Mutations of a nanobody at its modelled interface with a DUF3244 domain-containing protein

The target is a DUF3244 domain-containing protein from Bacteroidaceae, whose sequence is: MKKIFLLFMGLVLFSDYAFADKNIELKTNESPVSVSQNQIPINATQSSTAIDILFLKGAVYKVIVTGAEGIVYQNEITVKTFDTVIIDISQYKSGNYNIYFYDKEGNEITGDFVL
The starting binder is a nanobody, numbered sequentially along the chain shown: DVQLVESGGGLVQAGGSLRLSCAASGFTFSNYPMYWGRQAPGKGREWVSGITPKGSLTAYASSVKGRFTISRDNAKNTLYLQMNNLKPEDTALYYCVKKASIKIGGATITTGIDYWGQGTQVTVSS

Predicted starting complex, target first:
Amino acid sequence: MKKIFLLFMGLVLFSDYAFADKNIELKTNESPVSVSQNQIPINATQSSTAIDILFLKGAVYKVIVTGAEGIVYQNEITVKTFDTVIIDISQYKSGNYNIYFYDKEGNEITGDFVL
Amino acid sequence: DVQLVESGGGLVQAGGSLRLSCAASGFTFSNYPMYWGRQAPGKGREWVSGITPKGSLTAYASSVKGRFTISRDNAKNTLYLQMNNLKPEDTALYYCVKKASIKIGGATITTGIDYWGQGTQVTVSS
Repeated sequence: MKKIFLLFMGLVLFSDYAFADKNIELKTNESPVSVSQNQIPINATQSSTAIDILFLKGAVYKVIVTGAEGIVYQNEITVKTFDTVIIDISQYKSGNYNIYFYDKEGNEITGDFVL
Repeated sequence: DVQLVESGGGLVQAGGSLRLSCAASGFTFSNYPMYWGRQAPGKGREWVSGITPKGSLTAYASSVKGRFTISRDNAKNTLYLQMNNLKPEDTALYYCVKKASIKIGGATITTGIDYWGQGTQVTVSS
């Protein structure tokens, strides 16, 4: 993580910014009781070039990313504890996106990000 | 050839701290998630912590969460584990681990063979 200190007004304030990674807040559609992040077995972050996804438990997921033009990424993956999937978004257009994880039991985990 | 060389282990009293290092070579370190694993006497190997290629996400086994911090320095090809408030049950051989990965359909997915270093011994006395 890079800390950015604002030194002066004007052009300097924007010319040296590094793109900071952003958490993607994940939610379940069928989670009426708990809002704890510890119950969702997936963590995700966005950078300027990638979505990094870290799986905390083994599972099979169908992973779908949608943007303004529809589905931009779709795959079914088998993951083990601490496995990582890194989706390359360097060629994605600016806009709003959703990401979906469907497990074999029909559970849906969702999040969104903006480019 | 993938090489992972751990260091920084030793004997420490309970409540103490150690910092483990892992020097990595033979692959583009910054492109891969990295992990610490450990094996206590008489037990199987277990995962301790993991970190994404850019360091944006970390994960910890419940037994070490809040006490251990994984980090990486991609400019130095080095993985770290800061271990605080050590307990006798943390006594183990600690391993730096790289997983194999493949690129499929616009993503890189970890899969296949784990590469484990030779390990560094951590011994926590009462």
The structures come from a model and the binding effects are predicted by scoring those modelled interfaces; nothing here is measured.

The first mutant carries K54->R in CDR2 of the binder, and it is predicted to bind far better than the starting design. In the reference, K54 hydrogen-bonds to target residues S47 and T49. R54 keeps the bond to S47, gives up the one to T49, and forms salt bridges with two target acids, D21 and D52. Pairing a positive side chain with two negative ones probably accounts for the gain. R54 is carried forward, and this mutant becomes the reference.

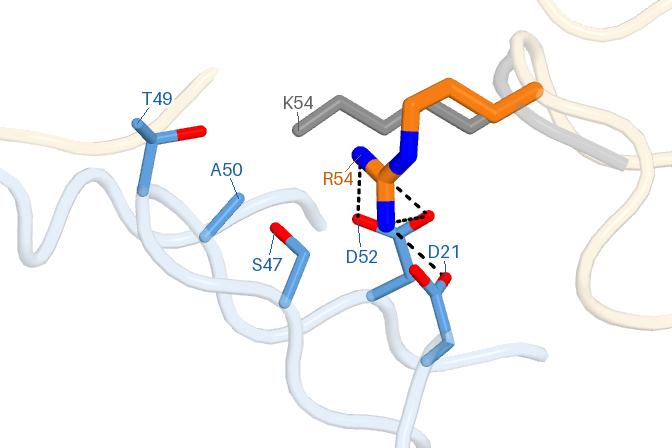
Close-up of K54->R, with target residues D21, S47, T49, A50 and D52 drawn. Each close-up shows one of several predicted models, with close polar atoms joined by dashes; only those that persist from model to model count as bonds in the text.

The next mutation is A107->T, in CDR3. Predicted affinity is far lower, and the reference stays as it was. A107 sits against Y73 and I87 of the target, whereas T107 keeps only the contact with Y73. Two neighbours on the binder also lose ground: I109 no longer packs against V85, and T110 no longer hydrogen-bonds to D83. The likely reason is that the larger, more polar threonine fits poorly in a spot that alanine fills, at the expense of contacts on either side.

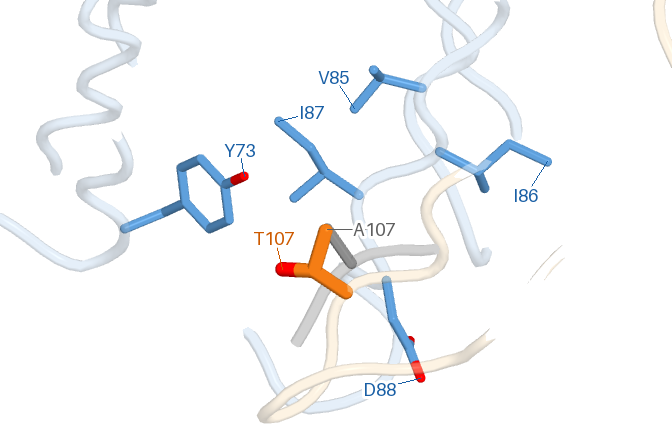
Close-up of A107->T, with target residues Y73, V85, I86, I87 and D88 drawn.

P33->H, in CDR1, is predicted to diminish binding by a large margin, so P33 is retained. The proline rests against T84 of the target. With histidine in its place the model does not settle on a binding arrangement it trusts, which leaves no contacts to compare. Histidine is bulkier and more polar than proline, and that may be what the site does not accommodate.

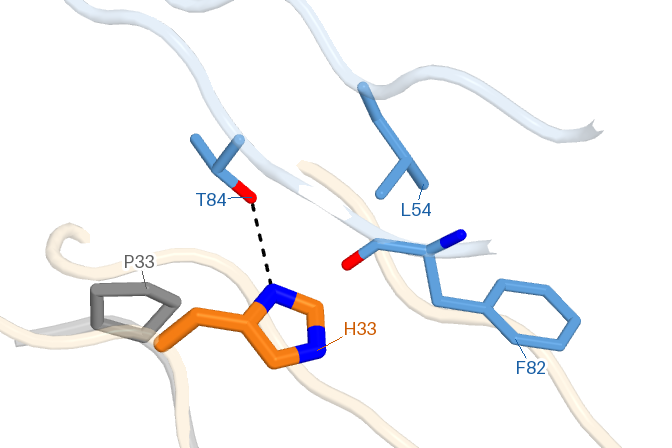
Close-up of P33->H, with target residues L54, F82 and T84 drawn.

G50->N places a side chain at the edge of CDR2, and the mutant ranks lower than the reference, which is unchanged. G50 makes only slight contact with F82 of the target. N50 does much more on paper: it packs against L54 and F82 and hydrogen-bonds to the backbone of F82. These added contacts do not explain the drop, though the cost of fitting a polar side chain where there was none is a possible cause.

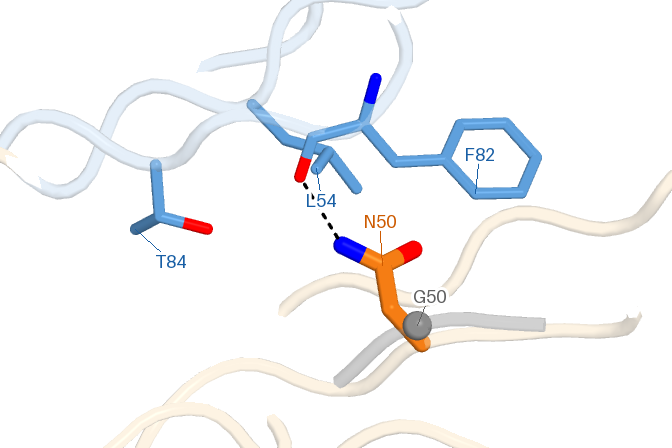
Close-up of G50->N, with target residues L54, F82 and T84 drawn.

G105->Y, in CDR3, is also predicted to bind worse, and it is not kept. Glycine makes marginal contact with Y73 of the target, and the much larger tyrosine makes no more than that. The new ring therefore adds bulk without a visible return, but the contacts do not show where the loss comes from.

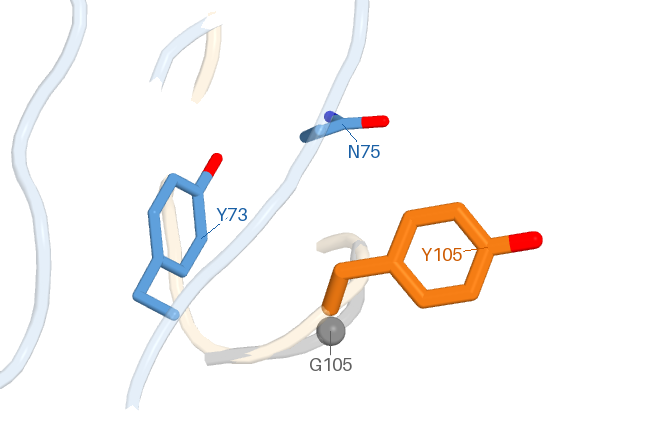
Close-up of G105->Y, with target residues Y73 and N75 drawn.

The next mutant returns to position 54 with R54->S, and predicted affinity falls a long way; arginine stays. R54 holds salt bridges with D21 and D52 and a hydrogen bond to S47. S54 still hydrogen-bonds to both acids but loses S47, while T110 elsewhere on the binder gains packing against T84. Serine is short and uncharged, so the missing positive charge beside two target acids is the probable reason.

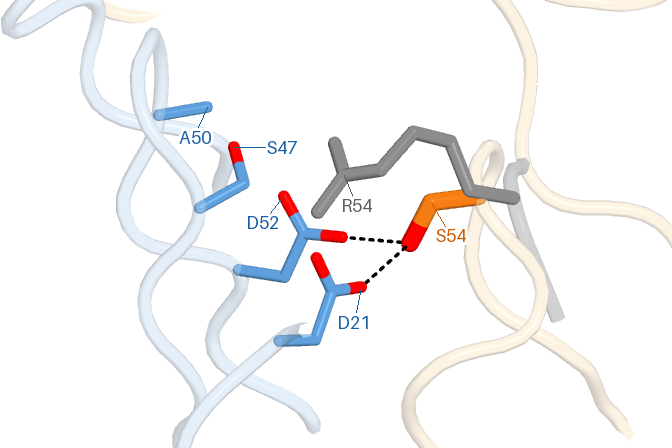
Close-up of R54->S, with target residues D21, S47, A50 and D52 drawn.

L57->R, in CDR2, is predicted to bind far worse, and L57 remains in the reference. The leucine lies against N43, A44, T45 and L54 on the strands of the target. With arginine there, the model gives no arrangement it is confident in, so the new contacts cannot be read. A long charged side chain is presumably a poor substitute for a greasy one that makes its contacts by packing.

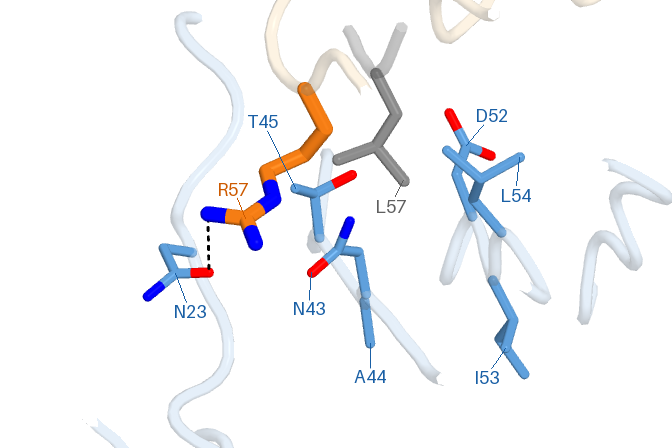
Close-up of L57->R, with target residues N23, N43, A44, T45, D52, I53 and L54 drawn.

R54->Q tests a longer uncharged side chain at position 54. This mutant also ranks far lower, and the reference does not change. Where R54 bridges D21 and D52 and hydrogen-bonds to S47, Q54 has only a glancing contact with D21. Glutamine is polar but carries no charge, which fits the same inference as for serine: next to these acids, polarity alone does not replace a positive charge.

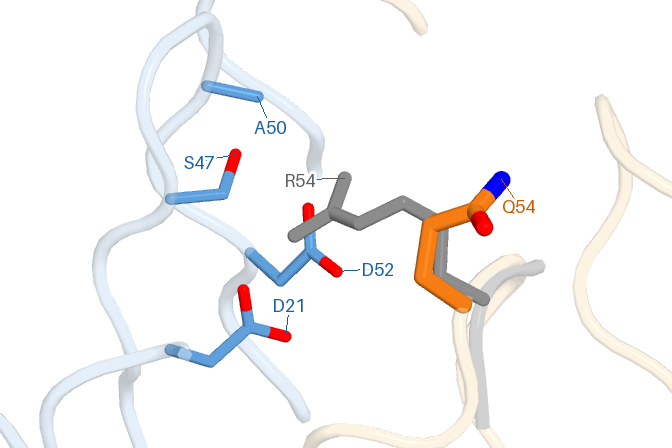
Close-up of R54->Q, with target residues D21, S47, A50 and D52 drawn.

G106->F, in CDR3, is predicted to diminish binding strongly, and the glycine is kept. G106 makes a backbone-to-backbone hydrogen bond with D88 of the target, and F106 preserves it. The mutant even gains a hydrogen bond between Y35 of the binder and T84. The listed contacts thus give no reason for the loss; the bulk of phenylalanine at a position that works through its backbone is a plausible one.

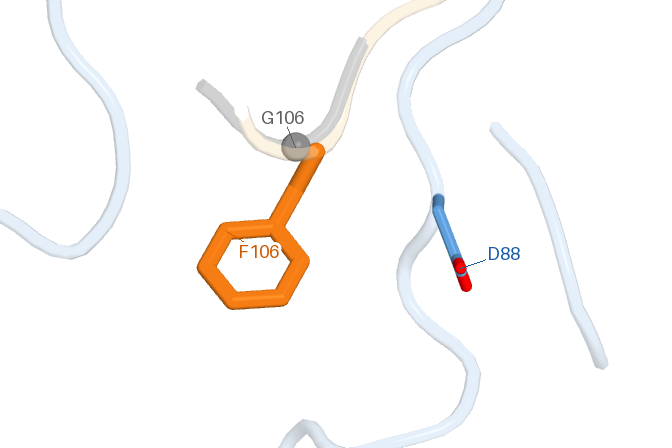
Close-up of G106->F, with target residue D88 drawn.

L57->N brings a second polar side chain to position 57, and predicted affinity is again far lower than that of the reference, which stands. The contacts of L57 with N43, A44, T45 and L54 cannot be compared with new ones, because the model offers no trustworthy placement for this mutant. Asparagine is smaller than arginine and uncharged, so the shared problem is more likely the loss of a nonpolar side chain than charge or length alone.

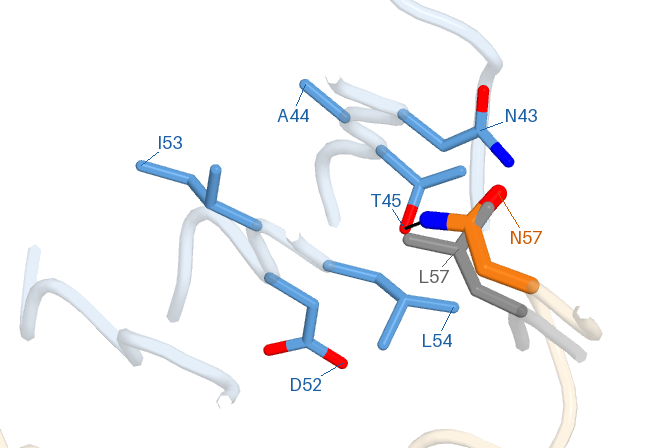
Close-up of L57->N, with target residues N43, A44, T45, D52, I53 and L54 drawn.

A107->R puts a long, charged side chain where alanine touches Y73 and I87. The mutant is predicted to bind far worse, and A107 stays. No reliable pose emerges from the model, so the fate of those two contacts is unknown. Together with the threonine result, this suggests that the position favors something small and nonpolar.

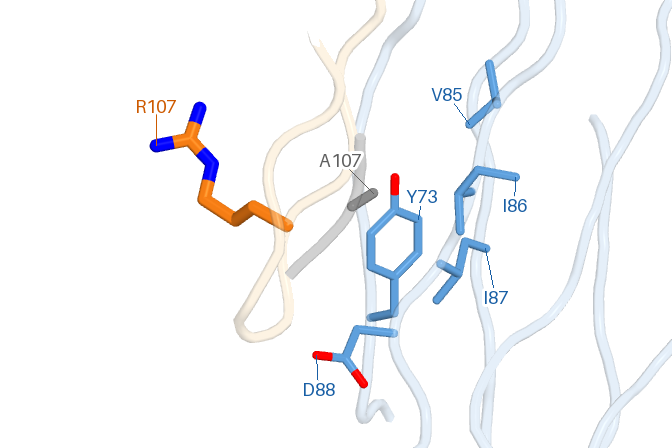
Close-up of A107->R, with target residues Y73, V85, I86, I87 and D88 drawn.

P53->M, in CDR2, ranks far lower than the reference, and the proline is retained. P53 packs against I86 of the target, and M53 packs against the same residue. Nothing in the contacts explains so large a fall. Methionine is more flexible than proline, which may matter, but the model does not show it directly.

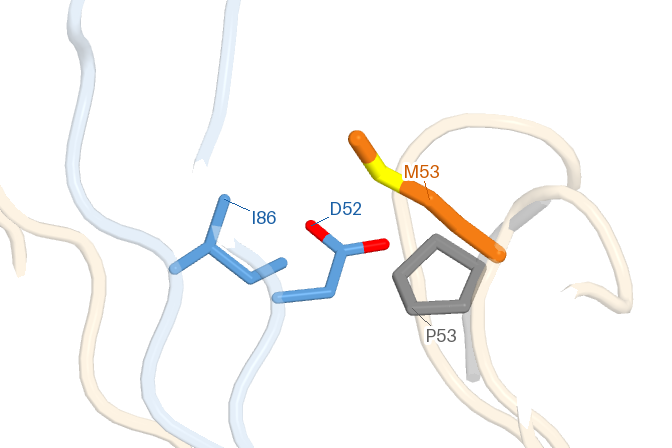
Close-up of P53->M, with target residues D52 and I86 drawn.

G112->D, in CDR3, is predicted to boost binding, and it is carried forward, so the reference now holds both R54 and D112. G112 makes only faint contact with K80, a residue in a loop of the target. D112 packs against K80 and forms a salt bridge with it, although it also comes close to the target's D83, which has the same negative charge. The gain with lysine presumably outweighs that repulsion.

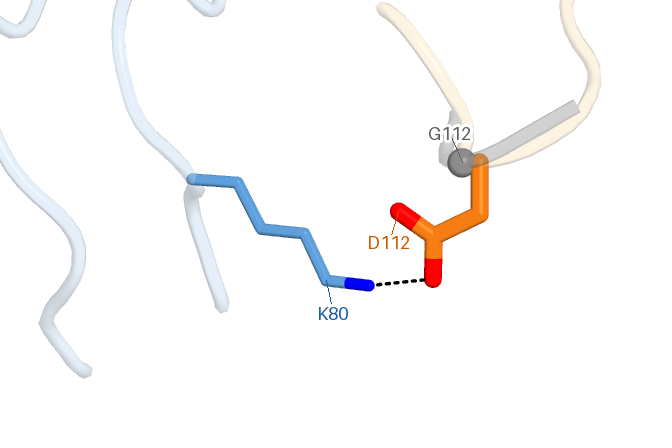
Close-up of G112->D, with target residue K80 drawn.

I109->Y, also in CDR3, is predicted to bind better than the updated reference. I109 packs against V85 of the target. Y109 keeps that contact, adds packing against I77, and hydrogen-bonds to Y73 and N75. Tyrosine combines an aromatic ring with a polar group, which likely lets it use both the nonpolar and the polar residues on this strand surface. Y109 joins R54 and D112 in the reference.

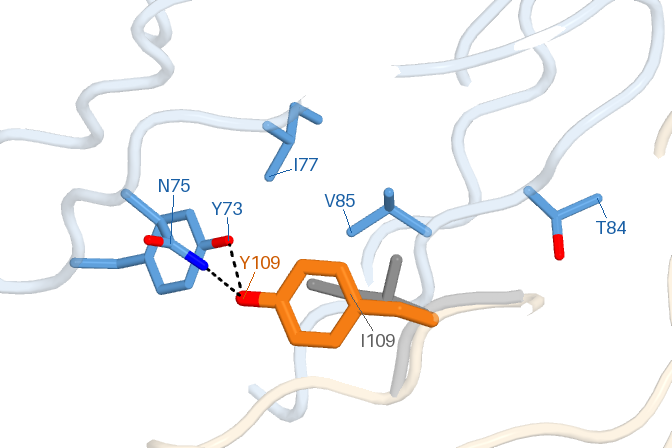
Close-up of I109->Y, with target residues Y73, N75, I77, T84 and V85 drawn.

A59->Y enlarges a small CDR2 residue, and predicted affinity is far lower; the reference keeps A59. Both alanine and tyrosine pack against L54 and F82 of the target, so the direct contacts look alike. Elsewhere, R54 gains a hydrogen bond to S47, but Y35 of the binder loses its packing against F82. A plausible reading is that the large ring crowds the area around F82 and displaces Y35.

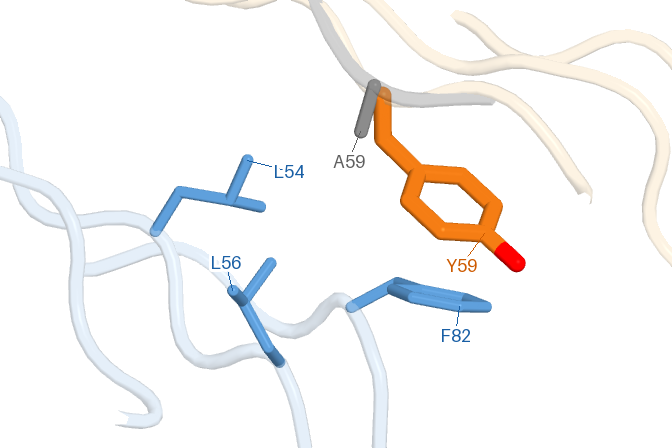
Close-up of A59->Y, the old binder laid onto the new pose, with target residues L54, L56 and F82 drawn.

Y35->A, in CDR1, is predicted to bind worse, so the tyrosine stays. Y35 packs against F82 and hydrogen-bonds to its backbone, while A35 has no lasting contact with the target. Some contacts appear elsewhere, with W47 packing against T81 and T110 against D83, but S56 loses its contacts with D21 and its hydrogen bond to T45. Alanine is too small and too nonpolar to replace either role of tyrosine, which probably explains the decline.

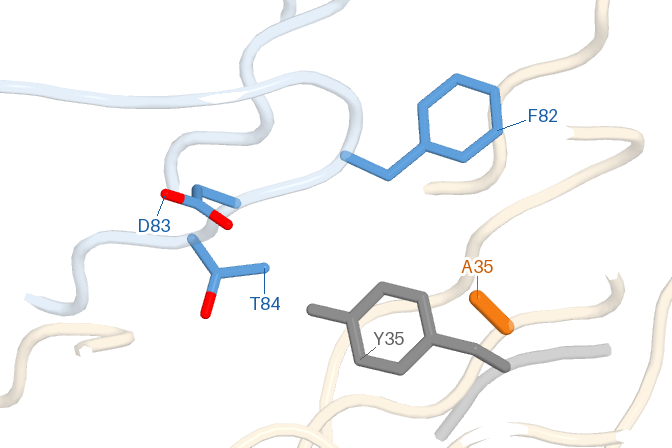
Close-up of Y35->A, with target residues F82, D83 and T84 drawn.

L57->F exchanges one nonpolar side chain for a larger, aromatic one. The mutant nevertheless ranks far below the reference, which is unchanged. In the current reference L57 packs against N43, A44, T45, D52, I53 and L54; F57 reaches only the first three. T52 gains packing against L54 and R54 against D21, yet S56 loses its packing against D21 and its hydrogen bond to D52, and A59 no longer touches L54. The shape and size of leucine, and not just its nonpolar character, seem to matter here.

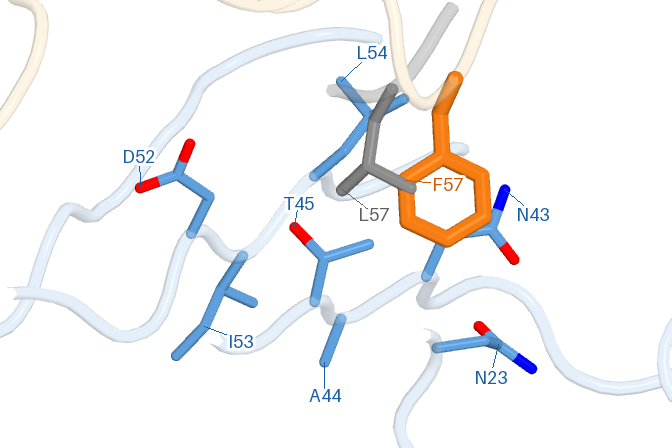
Close-up of L57->F, with target residues N23, N43, A44, T45, D52, I53 and L54 drawn.

Y35->M is predicted to diminish binding by a wide margin, and Y35 is again retained. M35 still packs against F82 but loses the hydrogen bond to its backbone. K99 picks up a hydrogen bond to that backbone, and T111 gains packing against D83 and a hydrogen bond from its own backbone to K80. Against this, S56 loses its hydrogen bond to D21, A59 its packing against L54, and T110 its hydrogen bond to D83. Methionine cannot supply tyrosine's polar group, a likely part of the cost, but the contacts do not explain why it fares worse than alanine.

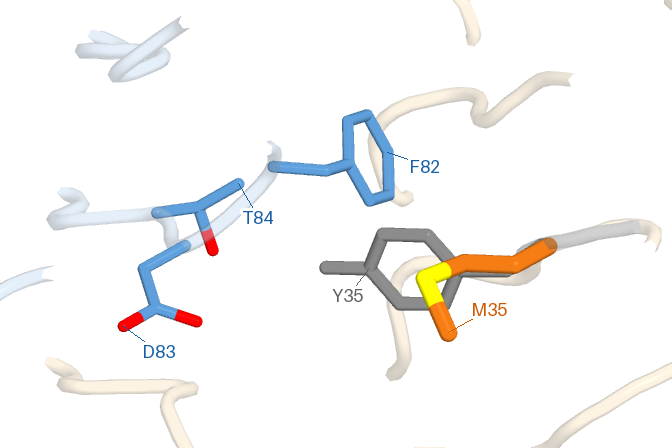
Close-up of Y35->M, with target residues F82, D83 and T84 drawn.

The best design is therefore the one with K54->R, G112->D and I109->Y, which is predicted to bind far better than the starting nanobody: DVQLVESGGGLVQAGGSLRLSCAASGFTFSNYPMYWGRQAPGKGREWVSGITPRGSLTAYASSVKGRFTISRDNAKNTLYLQMNNLKPEDTALYYCVKKASIKIGGATYTTDIDYWGQGTQVTVSS

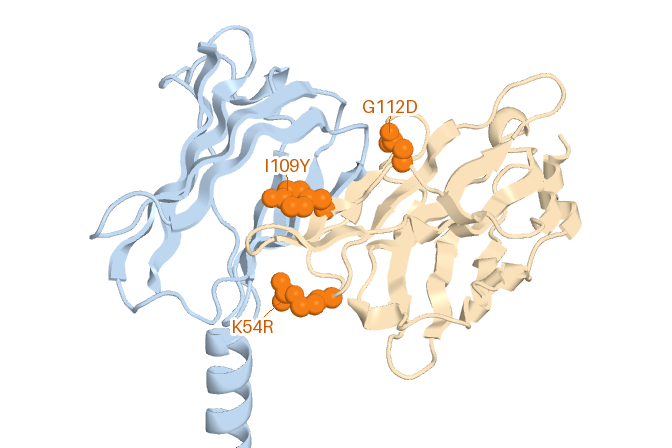
The whole final complex, with the target in pale blue, the binder in pale orange and the side chains that differ from the start as orange spheres.

Taken together, the predictions favor a binder that matches charge at the edges of this target and keeps a close nonpolar fit between them. Position 54 calls for a positive side chain facing D21 and D52: arginine ranks above lysine, and uncharged serine and glutamine fall far behind. Position 112 favors a negative side chain that can pair with K80, although aspartate is the only replacement tried and D83 lies nearby.

Between these charged spots, position 57 wants leucine against the strand residues N43 to T45 and D52 to L54; arginine, asparagine and phenylalanine are all predicted to be much worse. Position 35 favors tyrosine, which both packs against F82 and hydrogen-bonds to its backbone, since neither alanine nor methionine does both. At position 109, tyrosine is preferred over isoleucine, as it adds polar contacts with Y73 and N75 to the packing on V85.

Other positions favor small or compact residues. A107 ranks far above threonine and arginine, and A59 far above tyrosine. Single trials also favor keeping P33 and P53, and glycine at 50, 105 and 106, though for P53 and these glycines the contacts do not show why. Glycine is not untouchable everywhere, as position 112 shows. The predictions thus advise against removing the charge at 54, placing polar side chains at 57, or adding bulk at 59 and 107. They also caution against counting contacts alone: N50 gains several and F106 keeps its own, yet both mutants are predicted to bind worse.